Student: This site on the CdiI immunity protein domain-containing protein from Serratia mixes acidic side chains with exposed hydrophobic ones. How can an antibody Fv accommodate both?

The target is: MRNHFSELSSLFCIYFGQDYDLFTDAETTEGVIDGFLEQHGSQIIRDILEEAKAFQATYAGRIDEGMAEHFPNEFVPESWDITAVELFAMLQRKAAQKLEQLKRT

The starting Fv is: VH: QVQLVQSGAEVKKPGASVKVSCKASGYTIGDVAINWMRQAPGQGLEWMGWIYFRIGKLKYADKFQGRVTFTLDTSISTAYMELSRLRSDDTAVYYCARGEYGFSYLDYWGQGTLVTVSS VL: DVVMTQSPLSLPVTLGQPASISCRSSQSLRRKHRDNSLHWYLQKPGQSPQLLIYKVSTRASGVPDRFSGSGSGTDFTLKISRVEAEDVGVYYCMQSKKGRLTFGQGTKLEIK

This is the structural model for those sequences.
């Protein structure tokens, strides 16, 4: 099974990218992720949640190596004061929470 | 070998519209922003806005809001800038330029399109 | 609305001598997680602008090392250590913070 991480790539290379300040005034990973989730509908949010789970499963124990392979040159979690493990856990939690919120509407 | 090639010079009367094309080669045009600038004779560069197809966003400089429209046709790798209700002070060379990873810097520029607006 | 102010606007220089161009922004260009959003372009006579320096101090591909950029916050400088005839043209600084681009007025460099 080939793993395709297009929504993760969009998040890390664009929303955390050189122009992150277009999308949010926040200076935290939490704020950037919240902004991403607010700007997208349930299909994109489901896709990124499934990508995050698949990525974490594929690169268990070496998430930083996986990120360097798939999302080169744009985002290093430690420069935002978070580990890659913490980042993926937060992304999955927030995506799941947002999907539950959207179901109530 | 990224290249941006613009349409030819145009002469217009006040009140008309102009549509300048910018054809990209060497990359997928929608993957990064296309910026539009202009330069009146003997004057400096002025930013008009950008279109970023991959993220579904565009931005117009305040001065041009309501008169300028950016579009992009990915099937022919071409971006367009249309400026309406032309007046003589819209006489300028118009440029498209590509921004790497958004709009942090403009690493490839078109050759420019002279638009002359005269009565 | 960030206003970029260049000085001088006209810069006659003797061949082989250094040149310095100042660029000041009306607001800080600092960002917590990325370099200041300040870039320099050269427009040679009859040509499109070309990227010279990006992110304050990084030279674009093919740009000679006699060009250097520095600064932070609101004050930025482009230096040419030894001006050559091919350096003639108009130099622009540009800021790109929050996706709104603003150019300085330009500095016309001429050989005197």
């Amino acid at each position: 099974m080939r793993n395709h991480f297009s929504e993760l790539s969009s998040l890390f290379c664009i929303y955390f990218g050189q122009d992150y300040d277009l999308f949010t005034d926040a200076e935290t990973t939490e704020g950037v992720i919240d902004g991403f989730l607010e700007q997208h509908g349930s299909q994109i949010i489901r896709d990124i949640l499934e990508e995050a789970k698949a990525f974490q499963a594929t690169y268990a124990g070496r998430i930083d190596e996986g990120m360097a392979e798939h999302f080169p040159n744009e985002f290093v979690p430690e420069s935002w004061d978070i580990t890659a493990v913490e980042l993926f856990a937060m992304l999955q939690r927030k995506a799941a929470q947002k999907l539950e919120q959207l179901k109530r509407t | 070998q990224v290249q941006l090639v613009q349409s030819g010079a145009e002469v217009k009367k006040p009140g008309a519209s102009v549509k300048v094309s910018c054809k990209a080669s060497g990359y997928t045009i929608g993957d990064v922003a296309i910026n539009w600038m202009r330069q009146a004779p003997g004057q400096g560069l002025e930013w008009m806005g950008w279109i970023y197809f991959r993220i579904g966003k565009l931005k117009y400089a305040d001065k041009f809001q309501g008169r300028v429209t950016f579009t992009l046709d990915t099937s022919i790798s071409t971006a367009y800038m249309e400026l309406s209700r032309l007046r003589s002070d819209d006489t300028a060379v118009y440029y498209c330029a590509r921004g790497e990873y958004g709009f942090s810097y403009l690493d490839y520029w078109g050759q420019g399109t002279l638009v002359t607006v005269s009565s | 609305d960030v206003v970029m102010t260049q000085s001088p606007l006209s810069l006659p220089v003797t061949l082989g001598q250094p040149a310095s161009i100042s660029c000041r922004s009306s607001q800080s260009l600092r960002r917590k997680h990325r370099d200041n959003s300040l870039h320099w372009y050269l427009q040679k006579p009859g040509q499109s602008p070309q990227l010279l320096i990006y992110k304050v101090s990084t030279r674009a591909s093919g740009v000679p090392d006699r060009f250097s950029g520095s600064g932070s916050g609101t004050d930025f400088t482009l230096k040419i250590s030894r001006v050559e005839a091919e350096d003639v043209g108009v130099y622009y600084c540009m800021q790109s913070k929050k996706g709104r681009l603003t150019f300085g007025q330009g500095t016309k460099l001429e050989i005197k």

Tutor: Every structure and binding outcome here is a computed prediction, with no measurement behind it. Binder residues carry HC or LC for heavy or light chain, numbered sequentially along each; unprefixed residues are the target's. Each trial modifies the best design so far, the template.

Student: LC R31 and LC K98 form salt bridges to D21 and D25, respectively. What does LC R31T/K98Y do to binding?

Tutor: It greatly weakens predicted binding, and no reliable pose emerges. Removing two positive charges beside acidic residues is a plausible cause, though their effects can't be separated.

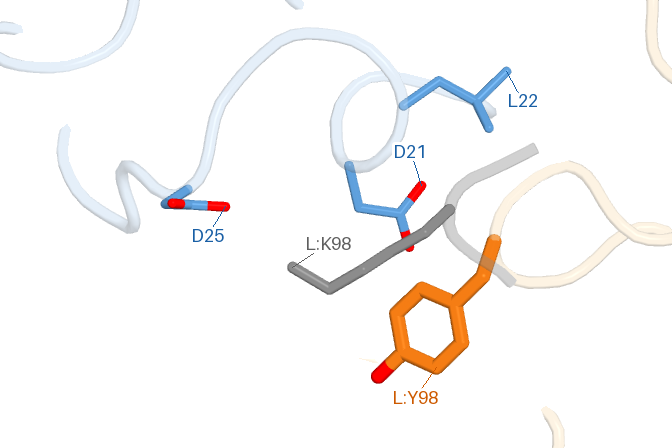
LC K98Y is shown near D21, L22 and D25, with the old side chain gray, the new one orange and target residues blue. Here and below, any dashes link polar atoms that lie close in one sampled model; only those that persist from model to model count as bonds in the text.

Student: HC F103 rests against D19 and L22, and its backbone hydrogen-bonds to D19. Rate HC F103T as a modification.

Tutor: Most likely neutral, by prediction, so the template stays. Threonine keeps the backbone bond and adds a side-chain hydrogen bond to D19, perhaps offsetting the lost packing.

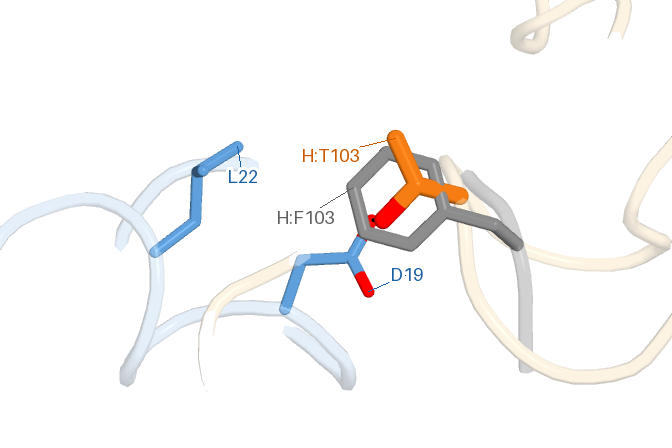
HC F103T is shown with D19 and L22.

Student: LC R34 hydrogen-bonds to the backbones of F16, G17 and E74, LC K97 grazes D21, and LC T58 has no stable contact. Does LC R34G/T58N/K97L give the target a stronger partner?

Tutor: No, a weaker one is predicted. Glycine makes no lasting contact, LC K55 leaves Q18, and the other two positions gain nothing. Lost packing or a looser loop could be responsible, but no substitution is isolated.

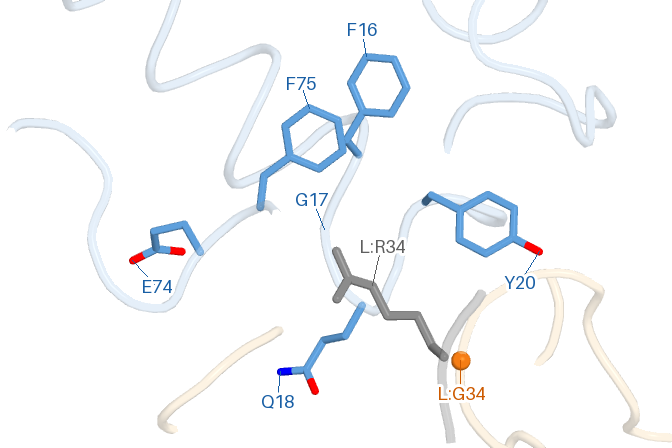
LC R34G is shown with F16, G17, Q18, Y20 and E74.

Student: LC H33 lies against Y20, E27 and W80, between the arginines just discussed. Is it true that LC R31E/H33I/R34T leaves binding unaffected?

Tutor: No, computed binding drops sharply, with no dependable pose. Glutamate may repel D21, and isoleucine may fit poorly where a flat ring sits.

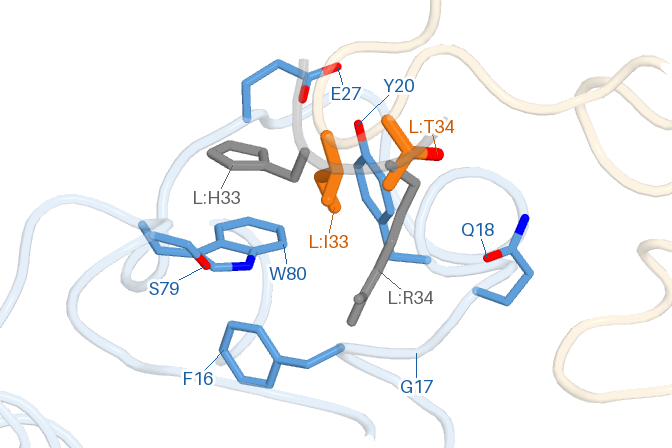
LC H33I/R34T is overlaid on the earlier design's pose, near Q18, Y20, E27 and W80.

Student: HC K57 leans on F23. What does HC K57M do?

Tutor: It strengthens predicted binding and becomes the template. Methionine contacts L22 and Q39, while LC R31 picks up Y20. An uncharged, flexible side chain probably suits this hydrophobic edge better than lysine.

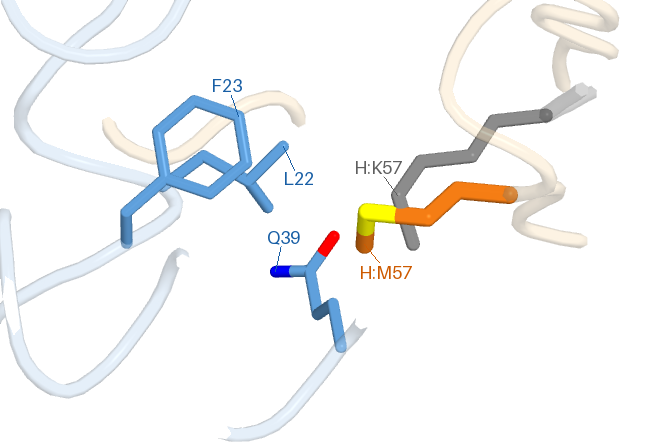
HC K57M is shown with L22, F23 and Q39.

Student: HC R54 touches I14, HC G102 skims D19, and HC L58 has no persistent contact. How do you rate HC R54K/L58I/G102P?

Tutor: Most likely harmful, the prediction says. Lysine loses I14, isoleucine stays out of contact, and proline still only skims D19. The lost contact or proline's backbone restriction might explain it.

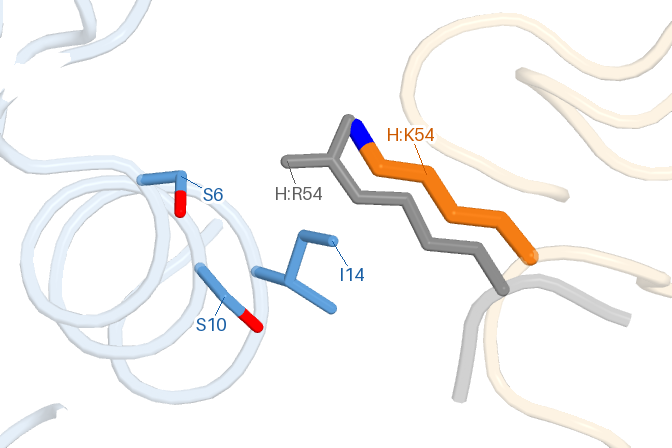
HC R54K is shown with S6, S10 and I14.

Student: Back to the ring against D19 and L22: does HC F103D make a stronger partner?

Tutor: No, a much weaker one in the model. Aspartate keeps the backbone bond and touches Q18, but puts its negative charge beside D19. Repulsion probably outweighs the hydrogen bonds gained by HC R54 and HC G102.

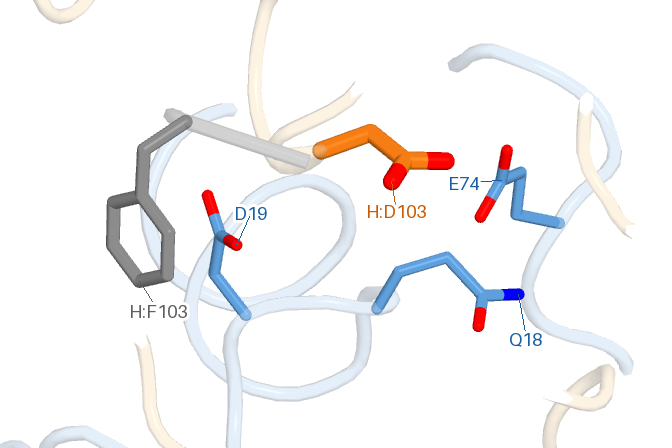
HC F103D is shown with Q18, D19 and E74, the old binder overlaid on the new pose.

Student: HC M57 contacts L22 and Q39, HC G102 brushes D19, and LC R34 bonds to the target backbone. Is binding unaffected by HC M57S/G102N with LC R34T?

Tutor: No, it is expected to fall steeply, and no clear pose remains. Serine may forfeit methionine's packing, and asparagine may disturb the loop, but the blame can't be assigned.

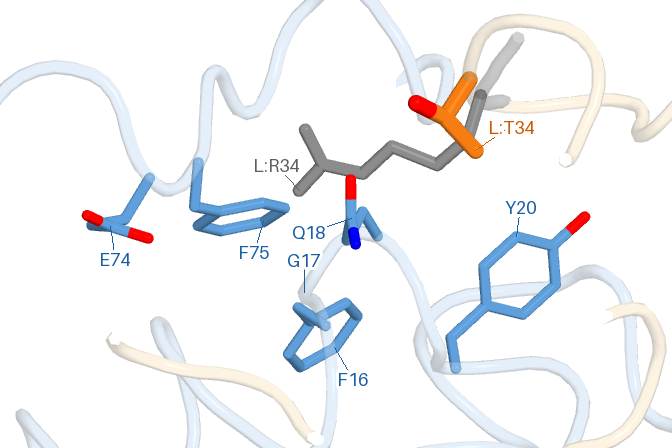
LC R34T is shown with F16, G17, Q18, Y20 and E74.

Student: HC Y52 sits against I14, while HC A33 and LC L101 make no sustained contact. What does HC A33V/Y52F with LC L101F do?

Tutor: It strengthens modelled binding, and all three substitutions join the template. HC V33 reaches F23, HC F52 covers I14 and F23, and LC F101 meets L22. HC W50 also gains F23. Together they seem to enclose the hydrophobic patch more fully, shielding it from water.

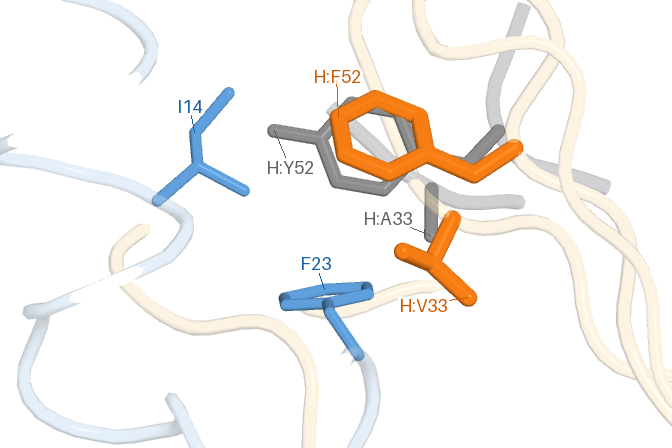
HC A33V/Y52F is shown with I14 and F23.

Student: HC I55 now nestles against I14, Y15 and F23, and LC G99 grazes D21 and L22. Rate HC I55Q with LC G99M.

Tutor: Most likely very harmful, with no trustworthy pose predicted. Glutamine brings a polar amide to a hydrophobic surface, and methionine may not fit in glycine's space. Either could account for it.

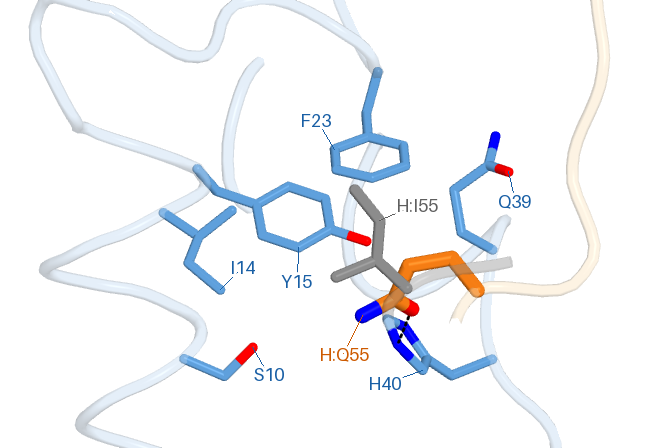
HC I55Q is shown with I14, Y15, F23 and Q39.

Student: HC M57 now rests on F23, and LC R34 retains its bonds to the target backbone. Does HC M57D with LC R34K make a stronger partner?

Tutor: No, a weaker one, as computed. Aspartate hardly reaches Q39, and HC I55 loses its hydrophobic packing. Lysine contacts Q18 and Y20 but keeps only the bond to E74. A charge beside the hydrophobic patch is a plausible cause, though not an isolated one.

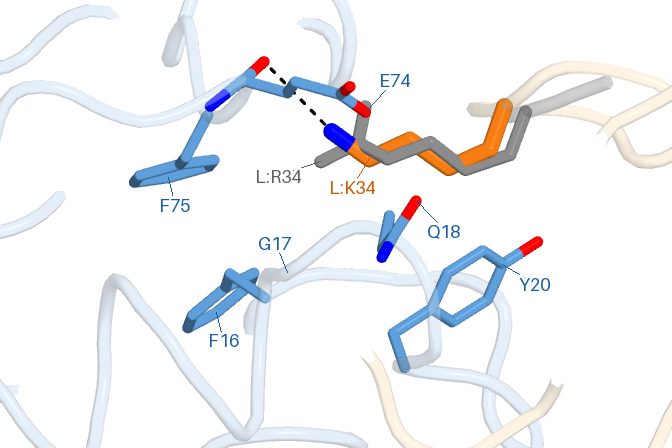
LC R34K is shown with F16, G17, Q18, Y20 and E74.

Student: LC S37 only brushes D21. Is it true that LC S37R leaves binding unchanged?

Tutor: No, predicted binding drops a long way. Arginine forms salt bridges with D19 and D21 and touches L22, but HC S104 loses its packing against D19 and L22, and HC K59 its bond to L22. The bulky side chain probably crowds its neighbours, costing more than the charge pairing returns.

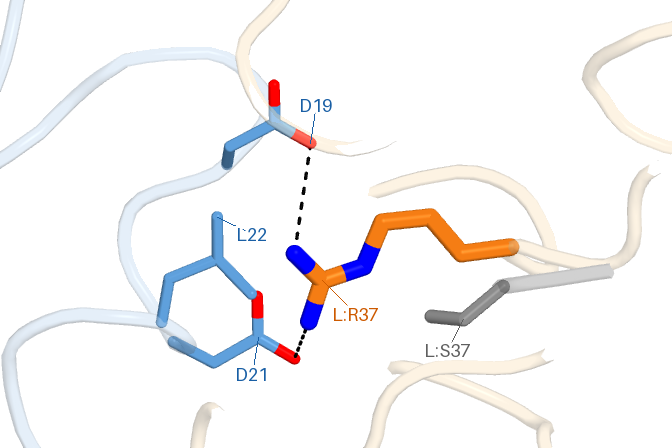
LC S37R is shown with D19, D21 and L22.

Student: LC H33 contacts Y20 and W80 and bonds to the backbones of E27 and S79. LC G99 skims D21 and L22, and HC D31 has no stable contact. What does HC D31E with LC H33I/G99A do?

Tutor: It severely weakens computed binding, leaving the pose uncertain. LC H33I again appears in a large loss, which suggests the ring matters, although other substitutions accompany it both times.

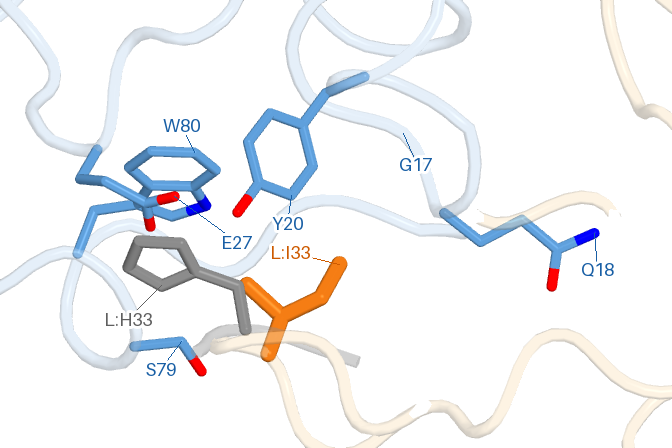
LC H33I is shown with Y20, E27, S79 and W80.

Student: Take that histidine again, along with HC I55 on the hydrophobic patch and LC R31, which bonds to Q18 and D21. Rate HC I55V with LC R31M/H33F.

Tutor: Most likely neutral in the model, so the template stands. Valine keeps I14 but loses Y15 and F23, methionine lies against D21, and phenylalanine contacts Y20, E27, T28 and W80. Another ring apparently can stand in for histidine, and in this combination the salt bridge is dispensable.

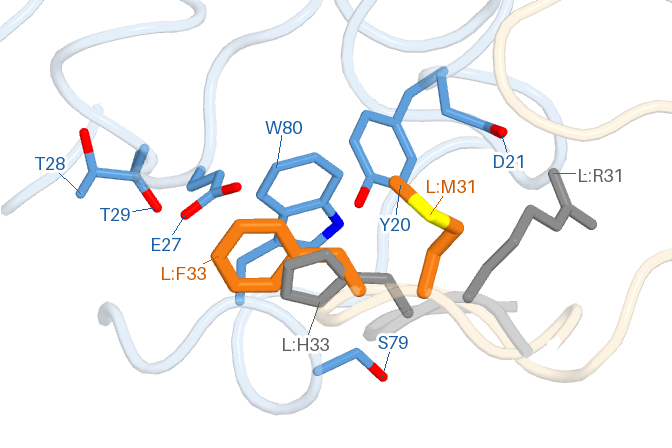
LC R31M/H33F is shown with Y20, D21, E27, T28 and W80.

Student: HC G56 has no regular contact, while LC R34 bonds to F16, G17 and E74. Does HC G56N with LC R34E make a stronger partner?

Tutor: No, an equivalent one is predicted, and the template is kept. Asparagine grazes Q39, and glutamate has no lasting contact. The arginine's hydrogen bonds may be worth little overall, perhaps because water can replace them.

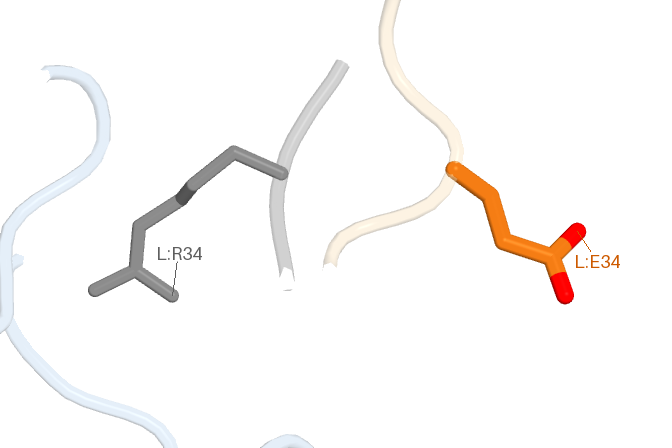
LC R34E is shown with the old binder overlaid on the new pose and no target residue near enough to draw.

Student: HC Y105 just reaches Q18, and LC R34, besides its bonds, lies along Q18 and Y20. Is binding unaffected by HC Y105E with LC R34A?

Tutor: No, predicted binding rises, and both enter the template. Alanine still contacts Q18 and Y20, HC R54 gains a hydrogen bond to S10, LC K32 one to Y20, and HC F103 reaches C13. Yet other contacts go, and HC E105 sits near the like-charged D19, so the contacts don't clearly explain the gain.

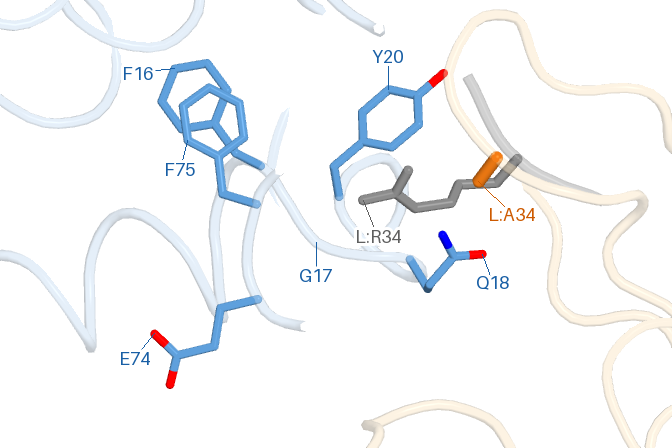
LC R34A is shown with F16, G17, Q18, Y20 and E74.

Student: HC G102 lightly touches D19. What does HC G102P do alone?

Tutor: It greatly weakens modelled binding, with no reliable pose. Glycine permits backbone shapes that proline forbids, and these probably help HC F103 and HC S104 bond to D19.

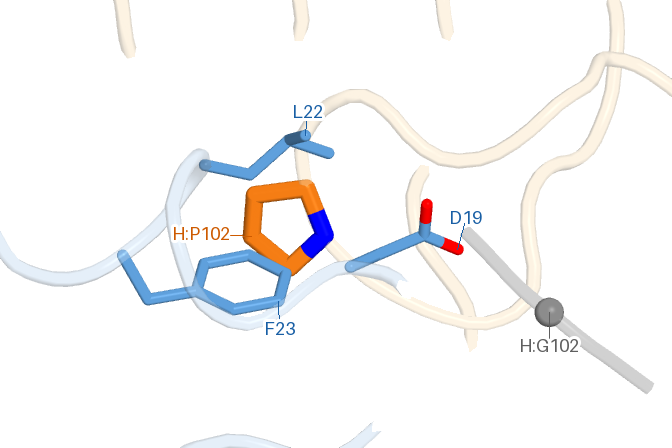
HC G102P is overlaid on the earlier design's pose, near D19, L22 and F23.

Student: Which design is best overall?

Tutor: The one carrying HC A33V/Y52F/K57M/Y105E and LC R34A/L101F, predicted to bind far better than the start.

Its sequence is: VH: QVQLVQSGAEVKKPGASVKVSCKASGYTIGDVVINWMRQAPGQGLEWMGWIFFRIGMLKYADKFQGRVTFTLDTSISTAYMELSRLRSDDTAVYYCARGEYGFSELDYWGQGTLVTVSS VL: DVVMTQSPLSLPVTLGQPASISCRSSQSLRRKHADNSLHWYLQKPGQSPQLLIYKVSTRASGVPDRFSGSGSGTDFTLKISRVEAEDVGVYYCMQSKKGRFTFGQGTKLEIK

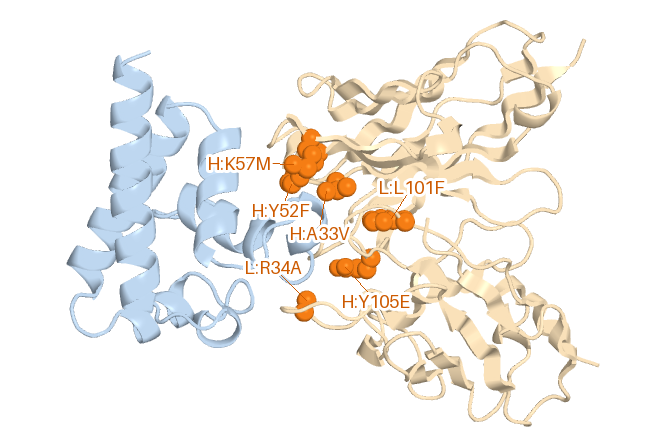
The whole final complex is shown with the target pale blue, the binder pale orange and side chains that differ from the start as orange spheres.

Student: What does this target want from a binder?

Tutor: The predictions favor hydrophobic cover over I14, L22 and F23, supplied by HC V33, HC W50, HC F52, HC I55, HC M57 and LC F101. They favor a ring at LC 33 against Y20 and W80, and glycine at HC 102 beside the backbone bonds to D19, with phenylalanine or threonine at HC 103. LC R31 and LC K98 engage D21, though methionine serves at LC 31 in one combination, and LC 34 needs no arginine.

They disfavor aspartate at HC 103, proline at HC 102 and arginine at LC 37. Combined substitutions also caution against polar replacements at HC 55 or HC 57 and against enlarging LC G99. Despite the site's acidity, the predictions reward close packing more consistently than extra positive charge.